# Shaping a minibinder for the coil containing protein of Mukerjeevirus

The target was the coil containing protein from Mukerjeevirus, possibly a single domain of it.

Target sequence: MSELNNQVGGSHYLGMAVQPVQLAYAAFKGDACVYNILKYLTRKKEGWEIQTGKAAHLFRMLVEFQRHIDIQFEETFASRQLIRVFIEDQPEPLHRTFDALITKLYAIPQWNSIDDECNAVLDYYTQLEGEVGE

Starting binder sequence: MSKIEEVLERLDEFPPEMRETARRNAEEEGLSEDKVLITLVEMYEIYGKRFLVAAQGLGVDDLPEEERKEVEREQEERFERMRNQ

Co-folded model of the target and the binder:
Amino acid sequence: MSELNNQVGGSHYLGMAVQPVQLAYAAFKGDACVYNILKYLTRKKEGWEIQTGKAAHLFRMLVEFQRHIDIQFEETFASRQLIRVFIEDQPEPLHRTFDALITKLYAIPQWNSIDDECNAVLDYYTQLEGEVGE
Amino acid sequence: MSKIEEVLERLDEFPPEMRETARRNAEEEGLSEDKVLITLVEMYEIYGKRFLVAAQGLGVDDLPEEERKEVEREQEERFERMRNQ
């Protein structure tokens, strides 16, 4: 079990059952912005401050794209189940955060920011890493 | 042979609750039962029991411990197969 990845409820620390690219393909028409948002919020590579900032920026780009190109995502029976699995594999304190993120992705352009969700991810992992790193 | 006929011929290869799960979801979603069953089978082959559990409206934590461990073991095995390809 990774010390930096404290998941509850049947954690499997080698990977998510539904990967970011699979969810983007199945639920979000393979949109590159969505894929990268999901990746930056779930896989530490560059540091959480940088990654959550990139995710927030990508969401703003996606909103701007809809003003010029009609981007509409629609849930299906299959994608709904994959979304549930994806959220379940995240740390439990972030389940409501990812639920809100997914809701906003389907409701563009009713929402123009995921800053709250990005900040929740950053706060969670910063606190977790501070506790472990001590 | 039609897609639904292929699925029905193979149904014994899948958990016995597959058909009832399809019926319930088709009614709730307002969809064809045949289309939902085909989707369940196809997604089960890719994602395993995690998809079926989700389609039943359940999380892994809602399962009895023994069944939860089986689902988690299957997921690890599927992940390892992906890494070895």

All structures and binding outcomes here were computed, and none was measured.

## Binder helices 3 and 4

Design 1 introduced Lys35→Glu into the binder, which improved its predicted affinity over the starting design. Neither side chain at this helix 3 position made steady contact with the target, although binder Arg50 newly rested against target Ala17. The charge reversal may have acted indirectly, but the contacts offered little explanation. Glu35 was carried forward.

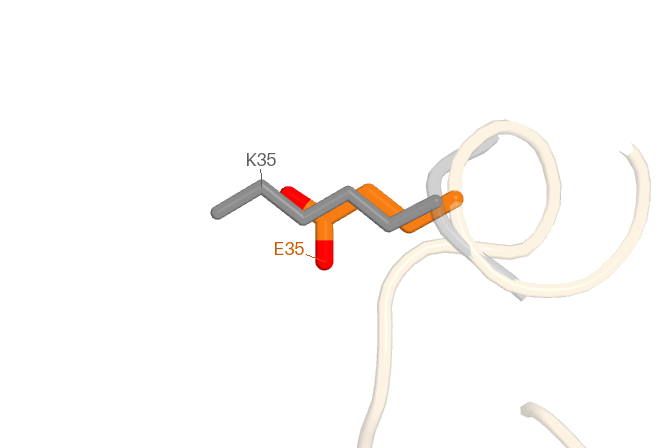
Lys35→Glu, with no target residue near enough to draw; close-ups show the old side chain in gray, the new one in orange and target residues in blue. Each close-up shows one of several predicted models, with close polar atoms joined by dashes; the text follows the consensus of the predictions, so the two can differ.

For design 2, Val36→Gln/Tyr47→His/Arg50→Lys, predicted affinity was severely compromised relative to the best design so far. The variant could not be placed reliably on the target. Previously, binder Val36 had touched target Phe77, Tyr47 had lain against target Val18, Gln22 and Leu82, and Arg50 had formed salt bridges with target Glu88 and Asp89. The first two mutations reduced nonpolar surface, and the third kept the charge but lost arginine's broad hydrogen-bonding group. Any could have contributed.

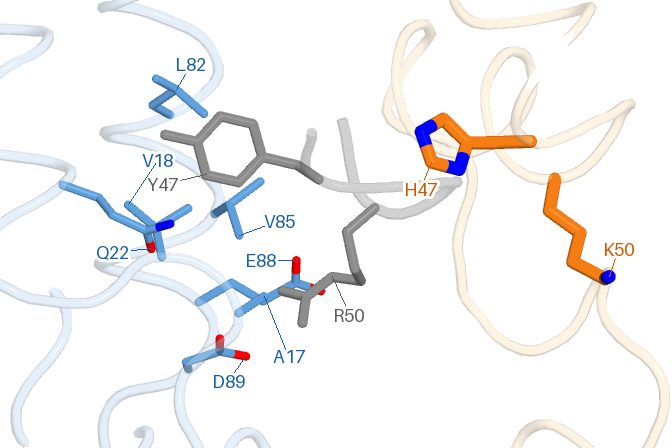
Tyr47→His and Arg50→Lys, overlaid on the earlier pose, near target Val18, Gln22, Leu82, Glu88 and Asp89.

Design 3, Tyr47→Gln/Leu58→Tyr/Gln75→Tyr, was modelled to bind far less favorably than the best design so far. No dependable arrangement emerged. Binder Leu58, in a loop, had only grazed target Arg84, while Gln75 in helix 5 had hydrogen-bonded to the backbone of target Gly15 and touched Ala17. Losing the aromatic ring at binder position 47 was one plausible cause, inseparable here from the other two mutations.

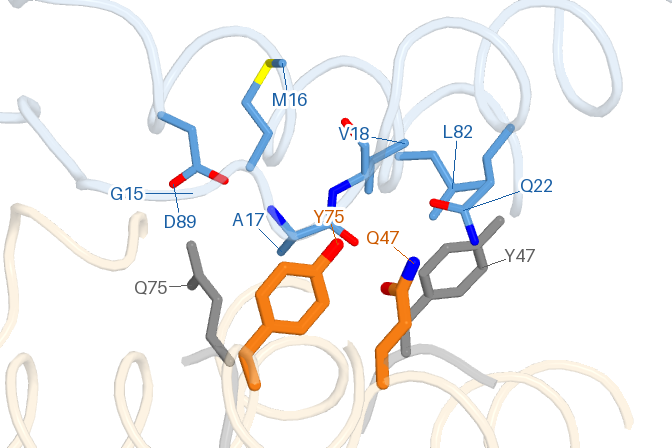
Gln75→Tyr and Tyr47→Gln, overlaid on the earlier pose, near target Gly15, Ala17, Val18, Gln22 and Leu82.

## Around target Phe77, Leu82 and Glu88

With Val60→Tyr, design 4 had greatly diminished predicted affinity compared with the best design so far. Binder Val60, in the loop after helix 4, had nestled against target Glu88 and hydrogen-bonded to it through its own backbone. The variant's position on the target was uncertain, perhaps because a large ring could not fit while the loop held that shape.

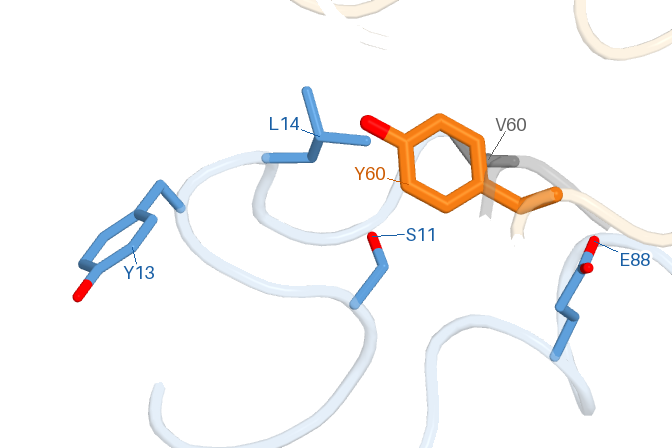
Val60→Tyr with target Ser11, Tyr13, Leu14 and Glu88.

The computed affinity conferred by Ala55→Ile, in design 5, fell far short of that of the best design so far. Binder Ala55 in helix 4 had sat against target Gln81, and isoleucine left no trustworthy model of the complex. A methyl group lets helices approach closely, so the larger, branched side chain probably lacked room.

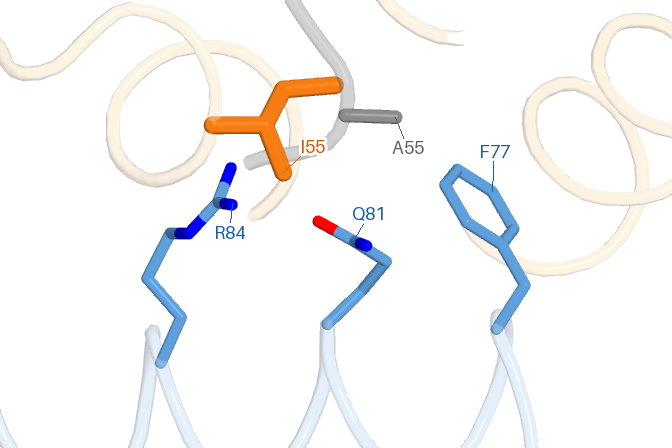
Ala55→Ile with target Phe77, Gln81 and Arg84.

When Leu40→Pro was introduced in design 6, predicted binding declined sharply from the best design so far. Binder Leu40 had helped cover target Phe77, and the variant found no convincing fit. Proline cannot donate a backbone hydrogen bond, so it probably distorted helix 3 as well as removing a hydrophobic contact.

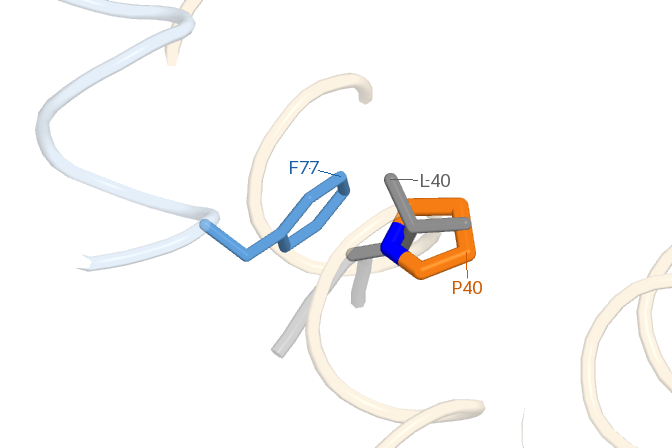
Leu40→Pro, overlaid on the earlier pose, beside target Phe77.

Design 7, Met43→Phe/Ala54→Gln/Glu72→Phe, had much weaker predicted affinity than the best design so far. Its placement was unresolved. Binder Met43 had touched target Ala78, and Ala54 had met target Gln81 while its backbone hydrogen-bonded to target Arg84. Binder Glu72 had no lasting contact. Added bulk at 43 or 54 may have crowded the interface, though neither mutation was tested alone.

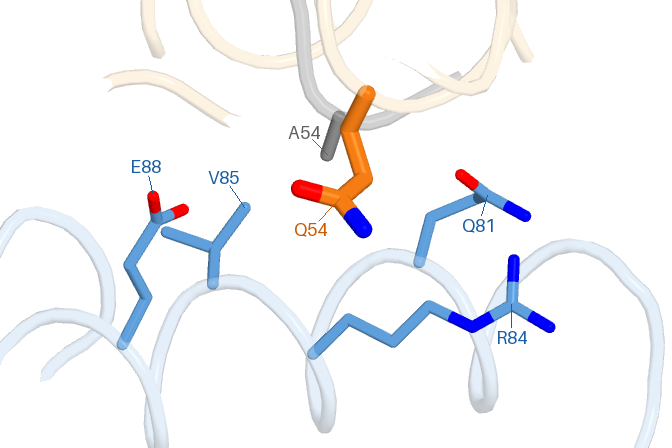
Ala54→Gln with target Gln81, Arg84, Val85 and Glu88.

For design 8, Tyr47→Trp, predicted affinity was heavily compromised relative to the best design so far. Tyrosine had fitted against target Val18, Gln22 and Leu82, whereas tryptophan gave no credible binding geometry. Aromatic character alone was apparently insufficient, suggesting that this site was sensitive to ring size and shape.

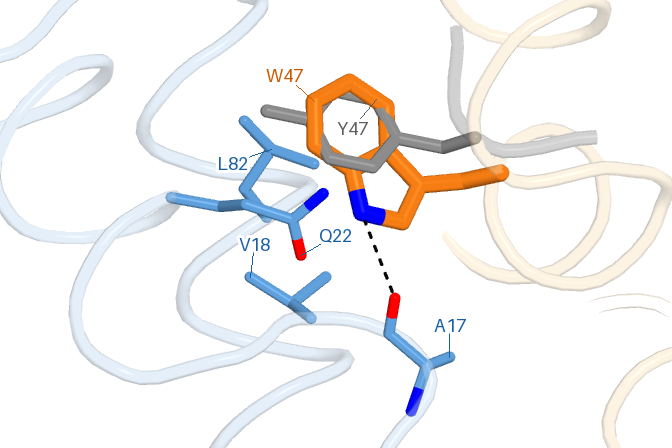
Tyr47→Trp with target Ala17, Val18, Gln22 and Leu82.

In the modelled complex, design 9, Arg50→His/Arg78→Ile/Met82→Phe, bound far less favorably than the best design so far. It lacked a well-defined pose. Binder Arg78 and Met82 had made little or no contact, but Arg50 had lain along target Ala17 and Val85 and paired with Glu88 and Asp89. Histidine, shorter and mostly neutral, would struggle to replace those salt bridges, making it the likeliest of three possible causes.

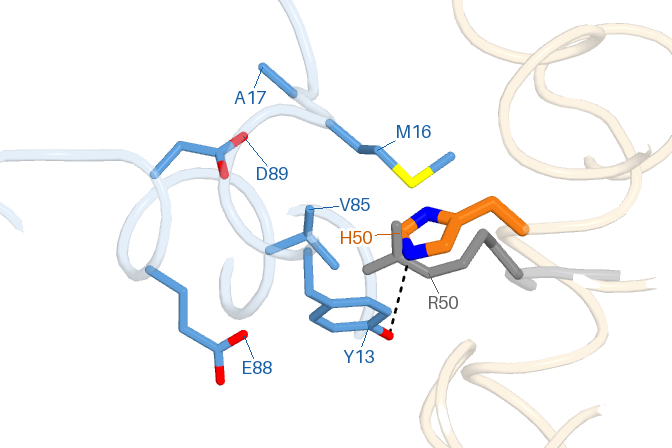
Arg50→His with target Ala17, Val85, Glu88 and Asp89.

## Binder helices 5 and 2

With Ser32→Asp/Phe79→His/Gln85→Asn, design 10 had improved predicted affinity over the best design so far. The pose shifted. Binder Phe79 had merely brushed target Leu14 and Gln19, whereas His79 hydrogen-bonded to the backbone of target Asp89 and leaned against Gln90 and Pro91. Binder Asp32, like the serine, made no steady contact, and Asn85 newly grazed target Lys44.

Binder Gln75 left target Ala17 to hydrogen-bond with the Glu88 backbone and with Asp89. Binder Arg78 now lay along target Leu14, Gly15 and Met16, hydrogen-bonding to Gln90 and the backbones of Thr42 and Asp89. Histidine, a ring that can also hydrogen-bond, plausibly suited this polar loop, but its contribution was not isolated. All three mutations were carried forward.

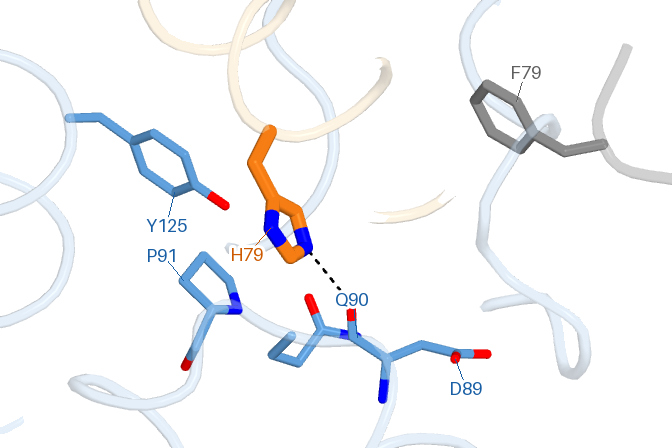
Phe79→His, with the old binder overlaid on the new pose, near target Asp89, Gln90, Pro91 and Tyr125.

The computed affinity of design 11, Glu29→Asp/Gly59→Lys/Gln75→Arg, trailed that of the best design so far by a wide margin. Binder Asp29 in helix 2 preserved the salt bridge to target Arg80, while Lys59 lost glycine's faint contact with target Glu88. Binder Arg75 touched Glu88 but made neither of glutamine's hydrogen bonds. As the pose moved, binder Ala54 gained contact with target Arg84, but Arg78 lost its hydrogen bonds. Disruption of this polar network probably mattered, whichever mutation caused it.

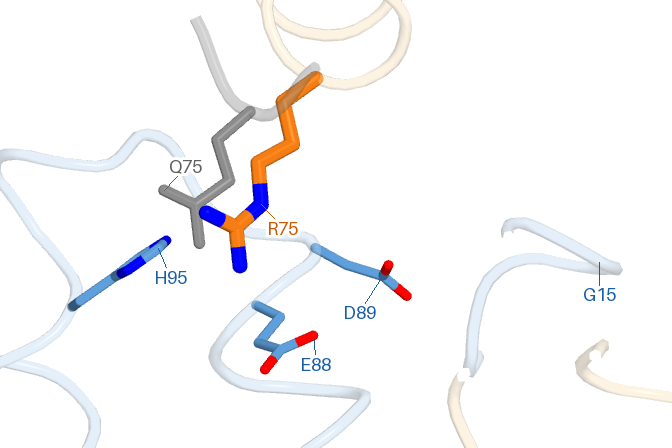
Gln75→Arg with target Gly15, Glu88, Asp89 and His95.

When design 12 introduced Asn25→Glu, predicted binding dropped steeply from the best design so far. Binder Asn25 in helix 2 had bordered target Phe77, and the variant could not be positioned with confidence. A longer, negatively charged side chain may have been costly to shield from water beside that ring.

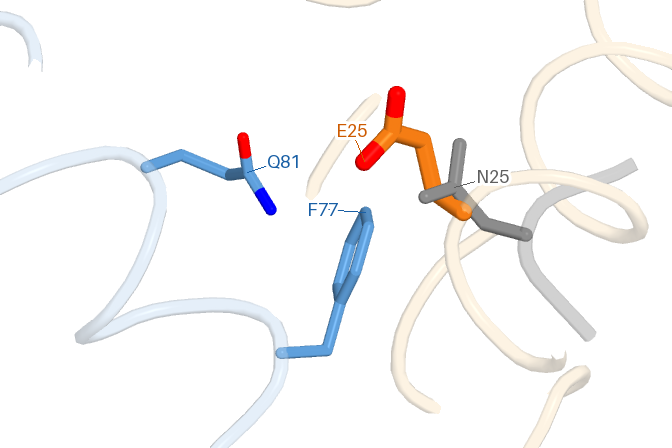
Asn25→Glu, overlaid on the earlier pose, near target Phe77 and Gln81.

## The binder's C-terminal end and the central contacts

In design 13, Arg83→Ser weakened predicted affinity relative to the best design so far. Binder Arg83 in helix 5 had both lain against and hydrogen-bonded to target Tyr124, while serine, probably too short, made no steady contact. The binder shifted, its Ala55 leaving target Phe77 and its Gln75 trading the hydrogen bonds at target Glu88 and Asp89 for contact with Ala17.

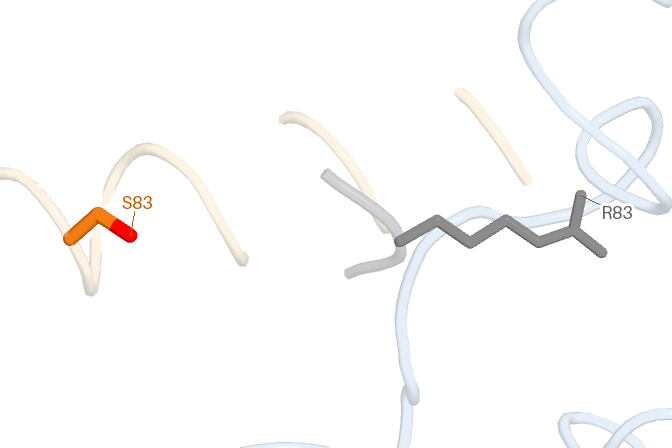
Arg83→Ser, with the old binder overlaid on the new pose and no target residue near enough to draw.

For design 14, Val36→Ile/Tyr47→Ile/Arg83→Trp, predicted affinity was lower than for the best design so far. Binder Ile36 still touched target Phe77. Ile47 kept target Val18 and Leu82 but lost tyrosine's reach to Ala17 and Gln22, and Trp83 met target Gln19 instead of Tyr124. In the altered pose, binder Gln75 moved back toward target Gly15 and Ala17. Isoleucine seemed to preserve the hydrophobic part of tyrosine's role, but each mutation's cost remained unknown.

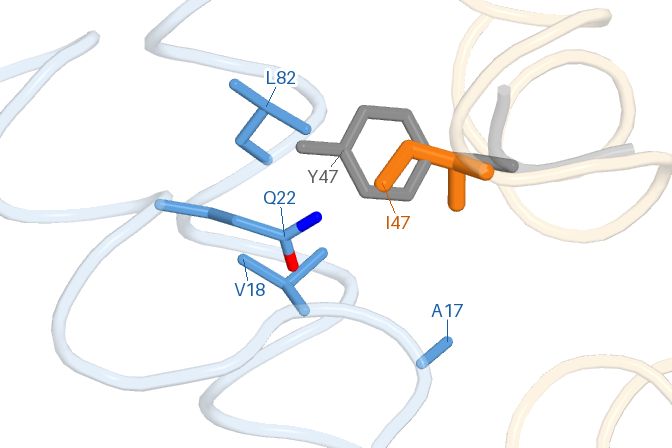
Tyr47→Ile with target Ala17, Val18, Gln22 and Leu82.

Design 15, Arg81→Lys, was modelled to bind about as favorably as the best design so far. Binder Arg81 had only skimmed target Leu14, and lysine made no steady contact. A charge-preserving exchange at the rim apparently mattered little, and it was not carried forward.

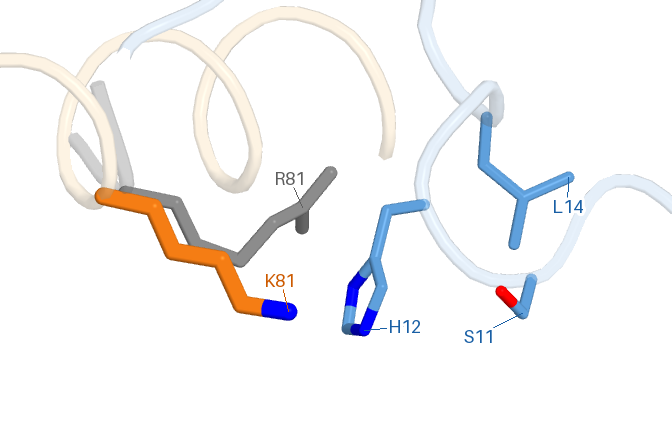
Arg81→Lys with target Ser11, His12 and Leu14.

With Arg78→Tyr, design 16 roughly retained the predicted affinity of the best design so far. Tyrosine kept the contacts with target Gly15 and Met16 and the hydrogen bonds to Gln90 and the Thr42 backbone, but lost Leu14 and Asp89. Binder Arg81 gained a hydrogen bond to the target Leu14 backbone, while Arg83 let go of target Tyr124. These changes may have balanced, suggesting that reach and hydrogen bonding counted for more than charge at 78. Arginine stayed.

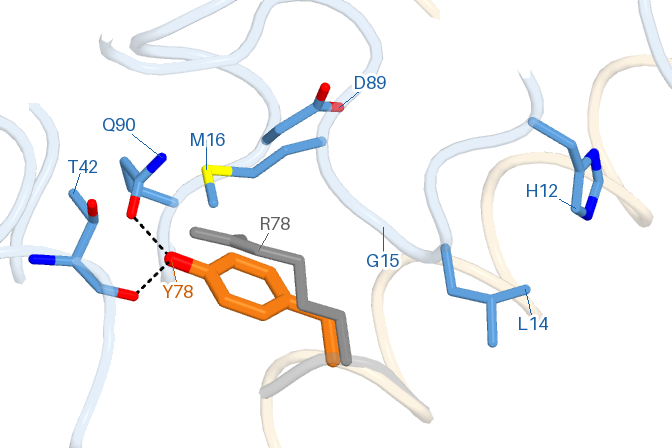
Arg78→Tyr with target Leu14, Gly15, Met16, Thr42, Asp89 and Gln90.

The computed affinity conferred by Ala54→Gln/His79→Met/Asn85→Tyr, in design 17, lay far below that of the best design so far. No reliable complex emerged. Methionine could not reproduce binder His79's hydrogen bond to the target Asp89 backbone, and Asn85 had only brushed target Lys44. As in design 7, glutamine at 54 may have crowded target Gln81, but again it was not tested alone.

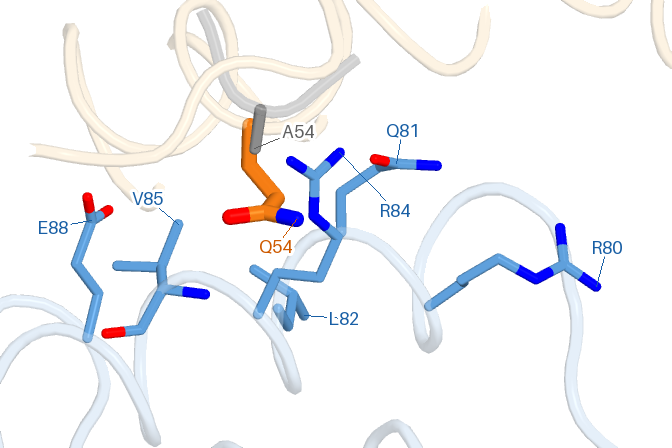
Ala54→Gln, overlaid on the earlier pose, near target Gln81, Arg84, Val85 and Glu88.

When Glu29→Thr/Arg78→Trp/His79→Ser was introduced in design 18, predicted binding declined drastically from the best design so far. The binder's location became uncertain. Threonine could not form a salt bridge with target Arg80, tryptophan offered fewer hydrogen-bonding groups than binder Arg78, and serine had no ring to set against target Gln90 and Pro91. Any or all of these could have been responsible.

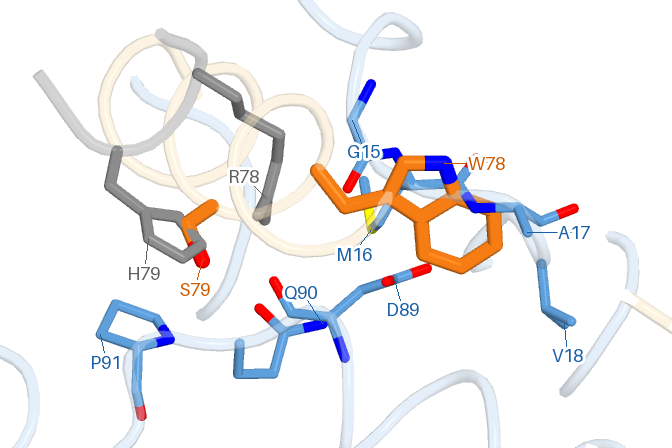
Arg78→Trp and His79→Ser, overlaid on the earlier pose, near target Gly15, Met16, Asp89, Gln90 and Pro91.

In design 19, Arg83→Trp weakened predicted affinity relative to the best design so far. Tryptophan touched target Leu128 instead of Tyr124, and binder His79 lost contact with target Gln90. This mutation alone could therefore have explained some or all of design 14's decline. Both small and bulky replacements had fared worse, suggesting that arginine's flexible reach and polar tip suited the site.

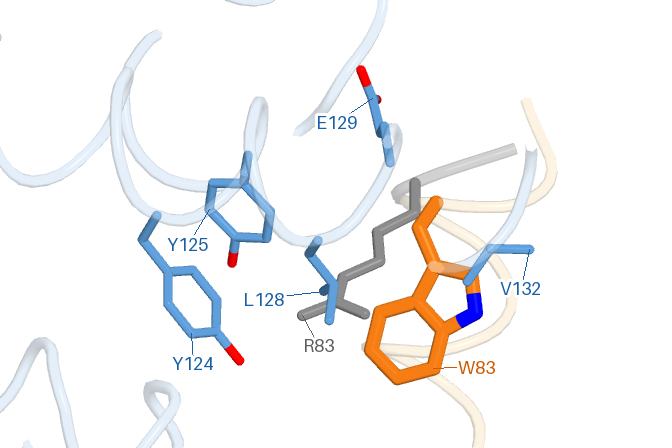
Arg83→Trp with target Tyr124, Tyr125 and Leu128.

## The interface as a whole

The overall best was design 10, carrying Ser32→Asp/Lys35→Glu/Phe79→His/Gln85→Asn relative to the start. Its interface was modelled confidently, and its predicted binding was far better than that of the starting design.

Final binder sequence: MSKIEEVLERLDEFPPEMRETARRNAEEEGLDEDEVLITLVEMYEIYGKRFLVAAQGLGVDDLPEEERKEVEREQEERHERMRNN

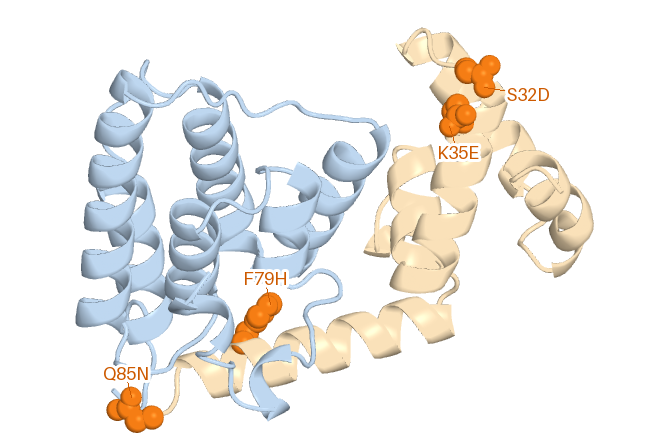
The final complex, with the target pale blue, the binder pale orange and the side chains that differ from the start as orange spheres.

The predictions favored a closely fitted center. Target Phe77 was surrounded by uncharged binder residues, namely Asn25, Val36, Thr39, Phe51 and Ala55, with Phe51 also reaching target Ala78, Gln81 and Leu82. Tyrosine at binder position 47 best suited target Ala17, Val18, Gln22 and Leu82. Compact side chains were favored at 55 and 60, and perhaps 54, where the binder's backbone hydrogen-bonded to the target.

Around this center, the models favored complementary polar groups: binder Glu29 opposite target Arg80, and Arg50 opposite target Glu88 and Asp89. Along helix 5, Gln75 and His79 engaged the target's Glu88–Pro91 stretch, position 78 accepted arginine or tyrosine, Met82 met target Lys44, Trp48 and Tyr125, and Arg83 reached target Tyr124. Many of these preferences rested on contacts or combined mutations alone. The clearest predicted liabilities, each tested singly, were extra bulk at binder positions 47, 55 and 60, proline at 40, glutamate at 25 and, less severely, serine or tryptophan at 83.